Student: The target is the beta-barrel protein YwiB from Clostridia: MGKKAIINVKSSISGDEEDLIEVVTPGKFYKTEEGFKVEYDETKISGMEDTHTIMIIREKSFDLIRIGSTETTMEFKKNHESISLYKTPYGVMEICINTKKLEINMTDDGGTISTFYNLHIEGQQPLKTKLIVDIKAD

The starting nanobody, numbered sequentially like the target, is: QVQLVESGGGLVQAGGSLRLSCAASGSVRSIVEMGWYRQAPGKQRDFLAVILVNGITNYADSVKGRFTISRDNAKNTAYLQMNSLKVEDTAVYYCAAKTILRSSVEYWGQGTQVTVSS

Predicted starting complex, target first:
């Protein structure tokens, strides 16, 4: 069983303006053989679909996985390009993650993940993006 | 964050047409879908139409052939063209958007009233 945790996820797009999207949510924090795992439910609007988020955290890589009505896997590893599908009830889009910087500082009580990456969503121009995850476990 | 503002609602006779607009501002480059919903008094909010950023569209069966969703990428605006309107289409119409960047946070507009009279 995992520890209770508070997960703070901040994301922004560089090169436009400082548009910060921040989500603070309760979740669970686990030790694993290769690092850590975090999971939480996404905030939903009444009558909308459920999505569960899983973060797999290793020494030098980080996966963000969404399961439910929105399904995708975002793989982050410095100097690595990953391509995945963003699946919705209405259709599927290709996304590409090109990780430029990745810092992972974790302990048994939580920690931080910080990454700068280029995000390419099918049908959109590439975006320079920053993601910061703060985890505080009990 | 994303802000959504609907416009174009009003009073129309049955058989008529209206075009709704939903202008998005803020973190608009992260939007992966925009959609339209409606809520009549005493009823649950119903899905009508959605458009994905790559152009894929989807419609509720109740409005197929009468309603058309479209998007102006340059203006970050979604439109709902509503034709052959019926009294049963009377409702508050809401725009919604989803982003890709983090916890699938959905955003909603304040709504615009559409009233169809016989």
């Amino acid at each position: 069983m995992g520890k209770k945790a508070i997960i703070n996820v901040k994301s922004s797009i560089s090169g436009d303006e400082e548009d910060l999207i921040e989500v603070v949510t309760p979740g669970k924090f686990y030790k694993t053989e290769e690092g850590f795992k975090v999971e939480y439910d996404e905030t939903k609007i009444s009558g909308m679909e459920d999505t569960h988020t899983i973060m797999i955290i290793r020494e030098k890589s980080f996966d963000l996985i969404r399961i439910g009505s929105t399904e995708t896997t975002m793989e982050f590893k410095k100097n690595h390009e990953s391509i995945s599908l963003y699946k919705t009830p209405y259709g599927v889009m290709e996304i590409c993650i090109n990780t430029k910087k990745l810092e992972i500082n974790m302990t048994d009580d939580g920690g931080t993940i910080s990454t700068f990456y280029n995000l390419h969503i099918e049908g959109q121009q590439p975006l320079k993006t920053k993601l910061i995850v703060d985890i505080k476990a009990d | 964050q994303v802000q959504l503002v609907e416009s174009g609602g009003g009073l129309v006779q049955a058989g008529g047409s209206l075009r709704l607009s939903c202008a998005a501002s803020g973190s608009v480059r992260s939007i992966v879908e925009m959609g339209w919903y409606r809520q009549a008094p005493g009823k649950q909010r119903d899905f009508l139409a959605v458009i994905l950023v790559n152009g894929i569209t989807n419609y509720a069966d109740s409005v197929k052939g009468r309603f058309t969703i479209s998007r102006d990428n340059a203006k970050n605006t979604a439109y709902l063209q509503m034709n052959s309107l019926k009294v049963e289409d009377t409702a508050v119409y809401y725009c919604a958007a989803k982003t890709i960047l983090r916890s699938s946070v959905e955003y909603w507009g304040q709504g615009t009233q559409v009233t169809v009279s016989s």

Tutor: Every structure and outcome here is a prediction, with no binding measurement behind it.

Student: How does the binder fare with S30->R, L52->Q and S103->R?

Tutor: Originally, S30 contacts target I13, L52 rests on target G91 and M93, and S103 only grazes the surface. The mutant ranks worse, so the start remains our baseline. The pose shifts and R103 forms a salt bridge with target D19, while binder V32 loses target Y86. Polar glutamine may suit M93 less well than leucine, but no swap is isolated.

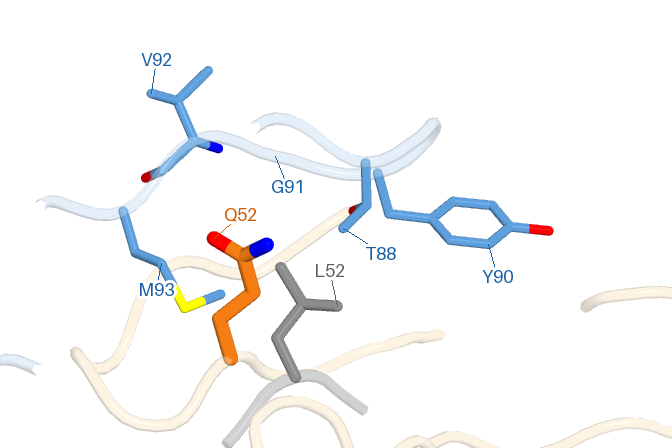
L52->Q beside target G91 and M93, with the old side chain gray, the new one orange and target residues blue. Only one of the repeated predictions is pictured each time, with dashes for its possible hydrogen bonds; the text goes by what most predictions agree on, which may be fewer bonds.

Student: What about N54->W, in CDR2?

Tutor: N54 hydrogen-bonds to the backbone of target V92 and touches M93 and E122. Predicted binding is essentially unchanged, and the baseline stays. Tryptophan keeps only M93, but the shifted pose gives CDR3 new hydrogen bonds to target Y86 and G47, which may compensate.

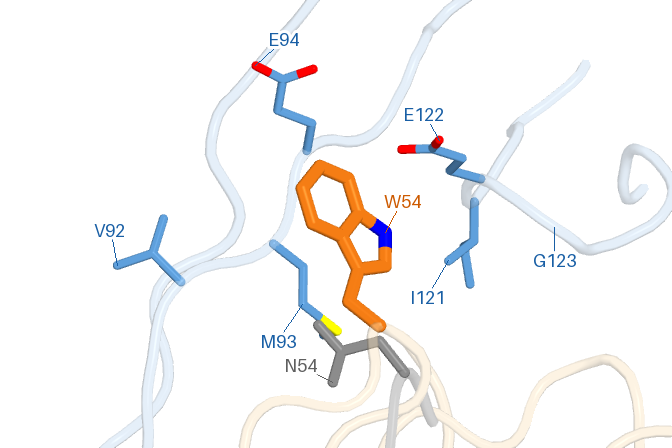
N54->W near target V92, M93 and E122.

Student: And V53->T, N54->L and I56->N together?

Tutor: V53 lies against target M93 and Q124, N54 has its bond to V92, and I56 brushes Y90 and V92. This mutant is predicted to bind far worse. T53 gains a hydrogen bond to target Q124, but leucine's side chain cannot make the one to V92. That loss may contribute, though tryptophan's neutral result suggests it is not the whole explanation.

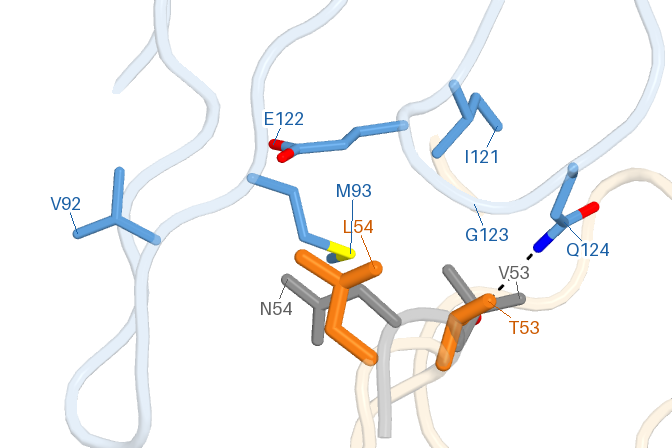
N54->L and V53->T with target V92, M93, E122 and Q124.

Student: What does S104->Q do in CDR3?

Tutor: S104 hardly reaches target E42, T43 and T51. The ranking is about the same, so the swap is not kept. Q104 hydrogen-bonds to target T70 and pairs backbones with G47, while binder V53 loses target M93. Perhaps the new bonds only repay the cost of taking polar groups out of water.

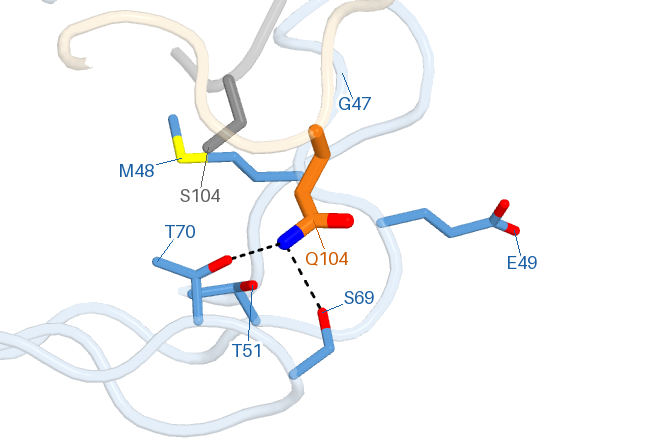
S104->Q near target G47 and T70, with the old binder laid onto the new pose.

Student: How about R29->G, S30->I and L52->K?

Tutor: In CDR1, R29 contacts target L127 and S30 contacts I13; in CDR2, L52 covers G91 and M93. The result is a far poorer predicted binder, with no reliable placement on the target. Glycine removes a packing side chain and lysine brings charge to a nonpolar contact, so either could plausibly hurt.

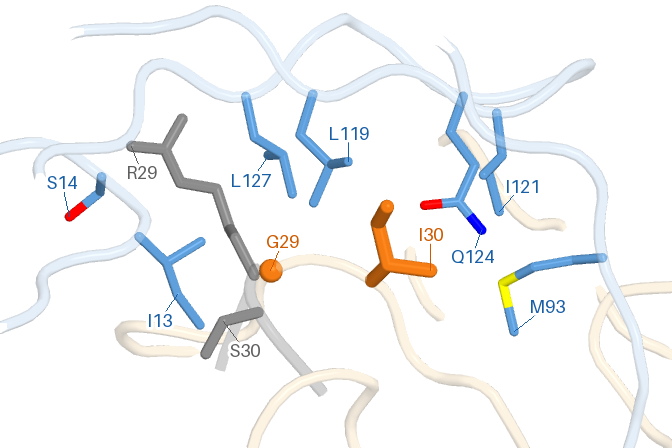
R29->G and S30->I with target I13 and L127.

Student: What happens with G26->K?

Tutor: G26, in CDR1, has no consistent contact with the target. The mutant ranks better and becomes the baseline. Lysine finds no stable partner either, and binder S27 loses its packing against target D19, so the contacts do not explain the gain.

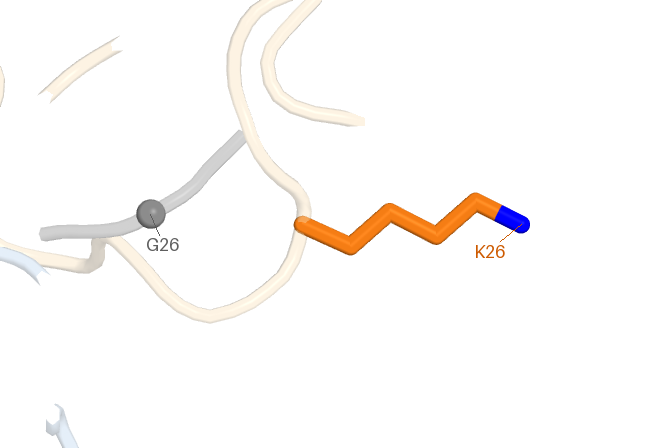
G26->K, with the old binder laid onto the new pose and no target residue near enough to draw.

Student: From there, what about V53->S, N58->S and I100->F?

Tutor: V53 touches target M93 and Q124, while N58 leans on Y90 and bonds to its backbone. I100, in CDR3, sits among target Y86, L119 and I121. Predicted binding is improved, and all three swaps carry forward.

F100 keeps those neighbors and also reaches target M74 and I95. S53 hydrogen-bonds to the backbone of target E122, and S58 still touches Y90 without the bond. Binder I31 and N73 gain hydrogen bonds to target Q124 and G123, respectively. The larger ring probably fills the hydrophobic site between the strands more fully, though the serines may share the credit.

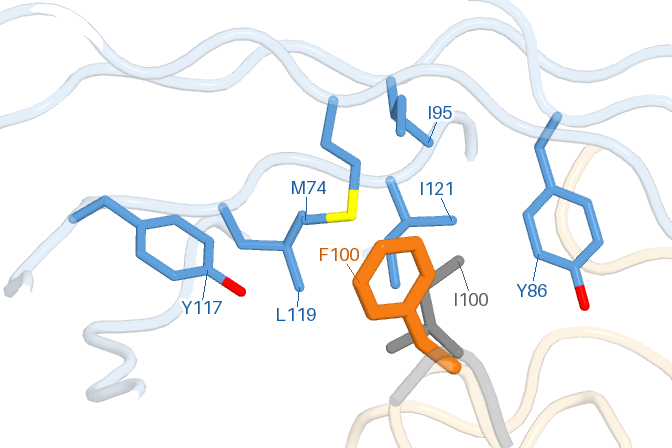
I100->F among target M74, Y86, I95, L119 and I121.

Student: And S103->P?

Tutor: In this baseline, S103 rests against target T70 and Y86. The swap is computed to be roughly neutral and is left behind. The pose moves, placing proline against target V9, K10 and I21 through V23. The loop seems to trade one set of contacts for a comparable one.

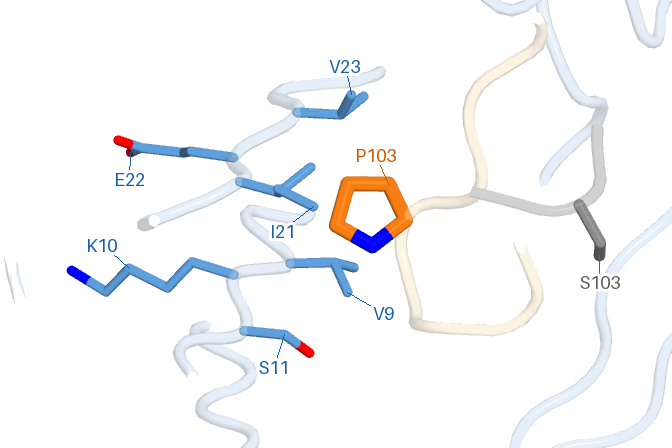
S103->P near target V9, I21 and V23, with the old binder laid onto the new pose.

Student: What comes of L101->V?

Tutor: L101 lies along target S11, S12 and I13. Predicted binding is about unchanged, so leucine stays. Valine touches target I21 instead, and binder E33 and L52 pick up target Y90 as S58 loses it. A smaller hydrophobic residue apparently manages by finding another nonpolar partner.

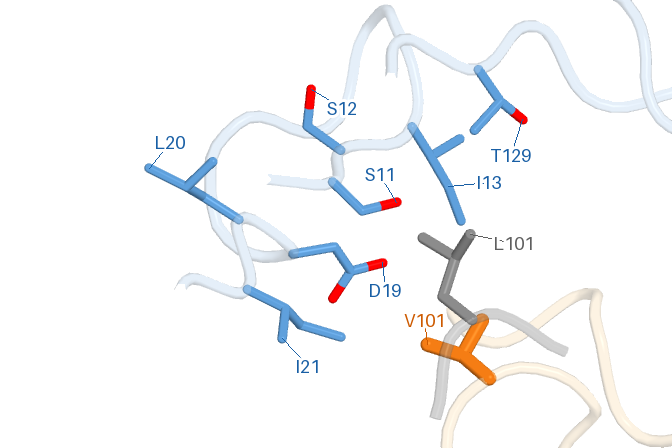
L101->V with target S11, S12, I13 and I21.

Student: How does a mutant with V28->T, V32->T, L101->F and S104->N compare?

Tutor: Beforehand, V28 touches target E18 and D19, V32 meets Y86, M93 and I121, L101 lies along S11 to I13, and S104 contacts E42. The combination is predicted to bind better and is the new baseline.

In a shifted pose, F101 nestles against target I13, L119, L127 and T129. N104 touches target M48 and hydrogen-bonds to the backbones of G47 and E49. T32 keeps valine's partners, the backbone of T28 bonds to target Q124, and binder R29 engages target Q125 and P126. Aromatic packing and bonds to loop backbones may both help, but their shares cannot be separated.

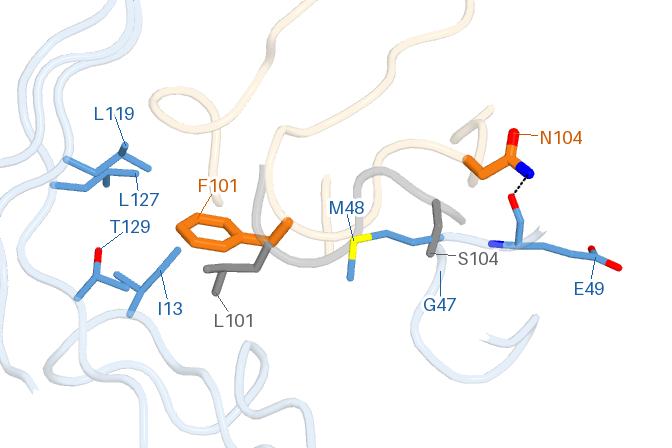
L101->F and S104->N with target I13, G47, E49, L119 and L127.

Student: What about V50->F, in CDR2?

Tutor: V50 sits against target Y90. The swap is computed to be unfavorable. Phenylalanine still touches only Y90, while binder T28 and R29 lose their contacts with target Q124 to P126, and R29 forms a salt bridge with D19. The extra bulk may nudge the binder enough to disturb CDR1.

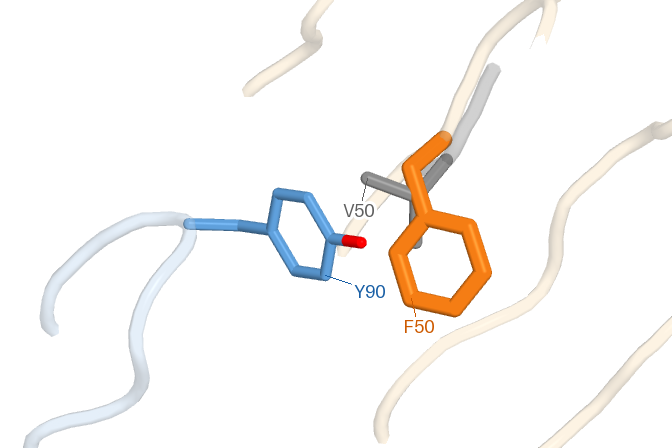
V50->F beside target Y90.

Student: And I31->R, T32->M and V105->T?

Tutor: The backbone of I31 bonds to target Q124, T32 fits against Y86, M93 and I121, and V105 touches G47. This ranks far worse, and no dependable pose emerges. Methionine may be too long where compact valine and threonine both fit, although the other swaps could also be responsible.

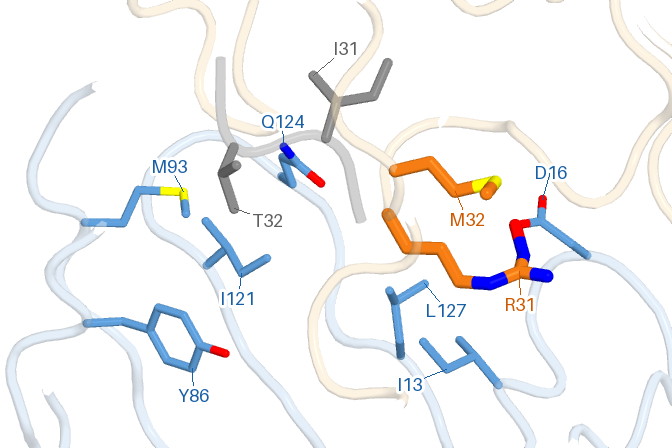
I31->R and T32->M with target Y86, M93, I121 and Q124.

Student: What do F100->W, F101->Y and V105->L do?

Tutor: F100 occupies the site around target M74 and I95, F101 the patch around I13 and L127, and V105 meets G47. Predicted binding is greatly reduced. W100 keeps the same partners, but Y101 leaves its patch for target M48, L105 makes only glancing contact, and binder T28 and R29 let go of target Q124 to P126. Tyrosine's hydroxyl may suit that mostly nonpolar patch poorly, or the bulkier tryptophan may displace its neighbor.

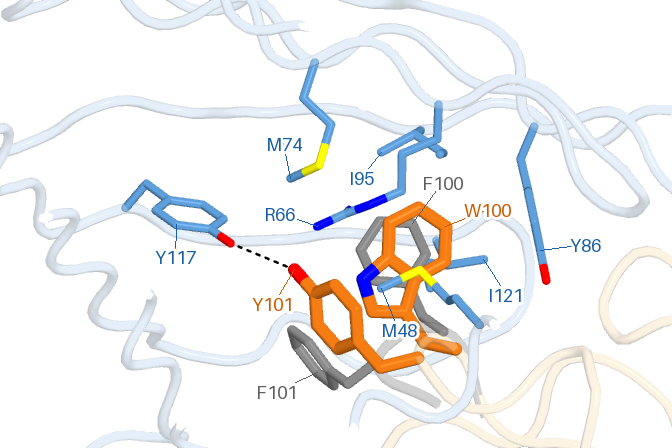
F101->Y and F100->W with target M48, M74, Y86 and I95.

Student: How about E33->D, V50->H, S103->V and N104->M?

Tutor: E33 and V50 both contact target Y90. S103 and N104 bond to the backbone of target G47, and to T70 and E49, respectively. The mutant is a much poorer predicted binder. H50 stays on Y90, but the shorter D33 loses it. With the pose shifted, V103 meets target V23 and M104 meets Y86, without the old hydrogen bonds. Nonpolar side chains may draw CDR3 away from its polar anchorage.

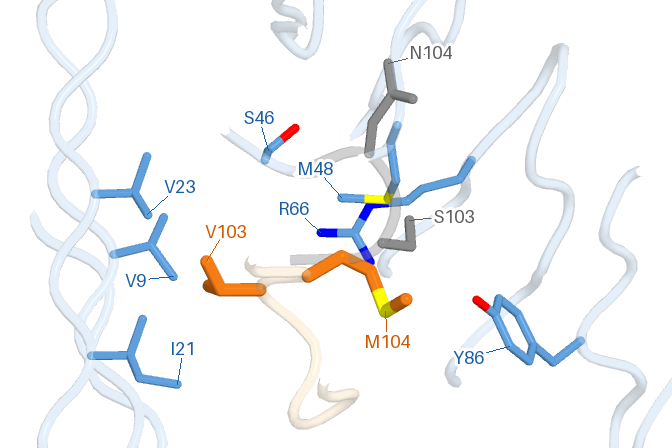
N104->M and S103->V near target V23 and Y86, with the old binder laid onto the new pose.

Student: What about F100->R alone?

Tutor: F100 is surrounded by target M74, Y86, I95, L119 and I121. The swap is computed to be strongly unfavorable, leaving no trustworthy pose. The likely cause is the cost of burying a charge among hydrophobic residues.

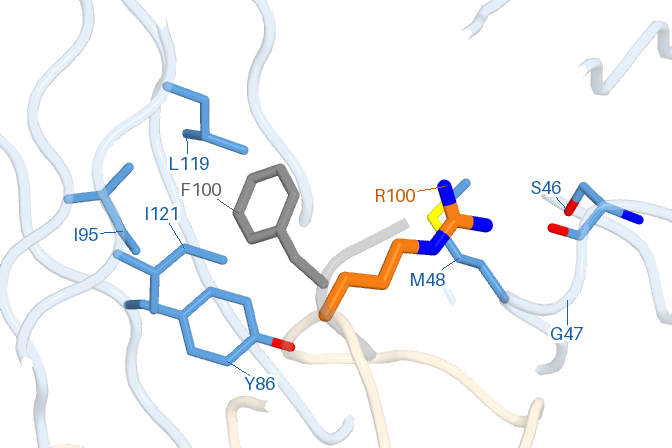
F100->R near target Y86, I95, L119 and I121, with the mutant laid onto the earlier design's pose.

Student: And K26->G, T28->V, S103->P and E106->Q?

Tutor: K26 and E106 lack stable target contacts, T28 bonds through its backbone to target Q124, and S103 bonds to G47 and T70. The mutant ranks about level, and the baseline stands. G26 and Q106 remain unengaged, and V28 keeps the backbone bond, which needs no hydroxyl. P103 rests on target M48 and T70, perhaps offsetting its lost hydrogen bonds. Returning to glycine at 26 shows no net cost in this combination.

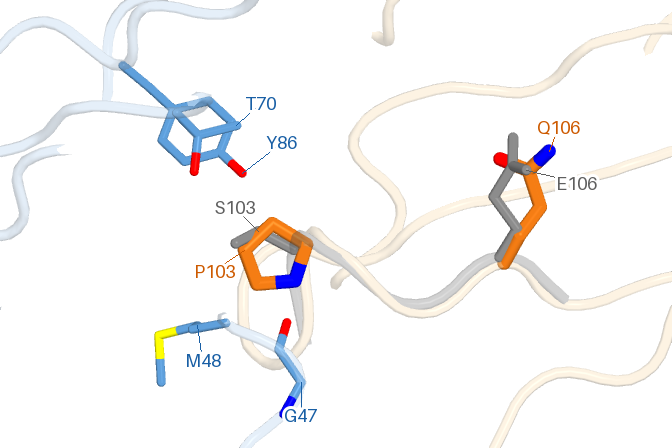
S103->P and E106->Q with target G47, M48 and T70.

Student: Which design is best overall?

Tutor: The one carrying G26->K, V28->T, V32->T, V53->S, N58->S, I100->F, L101->F and S104->N. It ranks far better than the start, and its interface is predicted with confidence.

Its sequence is: QVQLVESGGGLVQAGGSLRLSCAASKSTRSITEMGWYRQAPGKQRDFLAVILSNGITSYADSVKGRFTISRDNAKNTAYLQMNSLKVEDTAVYYCAAKTFFRSNVEYWGQGTQVTVSS

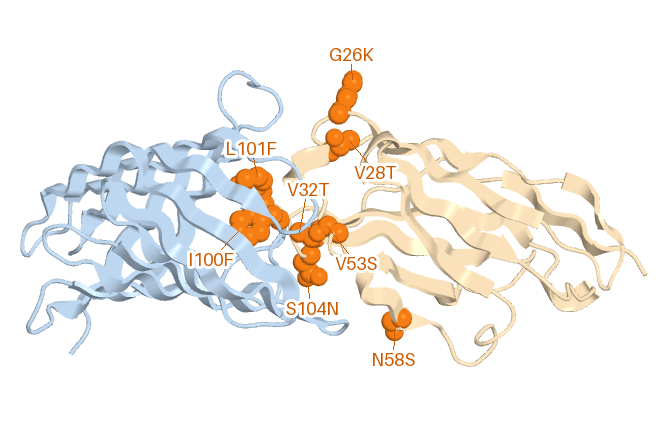
The final complex, with the target pale blue, the binder pale orange and side chains that differ from the start as orange spheres.

Student: So what does this target want from a binder?

Tutor: The predictions favor hydrophobic residues at binder positions 100 and 101. The best design has phenylalanine at both, each introduced alongside other swaps: one faces target M74, Y86, I95, L119 and I121, the other I13, L119, L127 and T129. Beside them, small polar S103 and N104 hydrogen-bond to the target loop around G47, though proline is tolerated at 103.

They also favor compact residues at binder 32 and 50, against target M93 and Y90, with leucine at 52 touching both. Polar S53 and N54 bond to the backbones of target E122 and V92, while binder T28, R29 and I31 hold the stretch from Q124 to L127.

The clearest things to avoid are arginine at 100 and phenylalanine at 50, each computed to be unfavorable alone. Combined swaps cast less certain doubt on polar or charged residues at 52, methionine at 32, tryptophan at 100 with tyrosine at 101, and valine at 103 with methionine at 104. An extra hydrogen bond or salt bridge does not by itself ensure better predicted binding.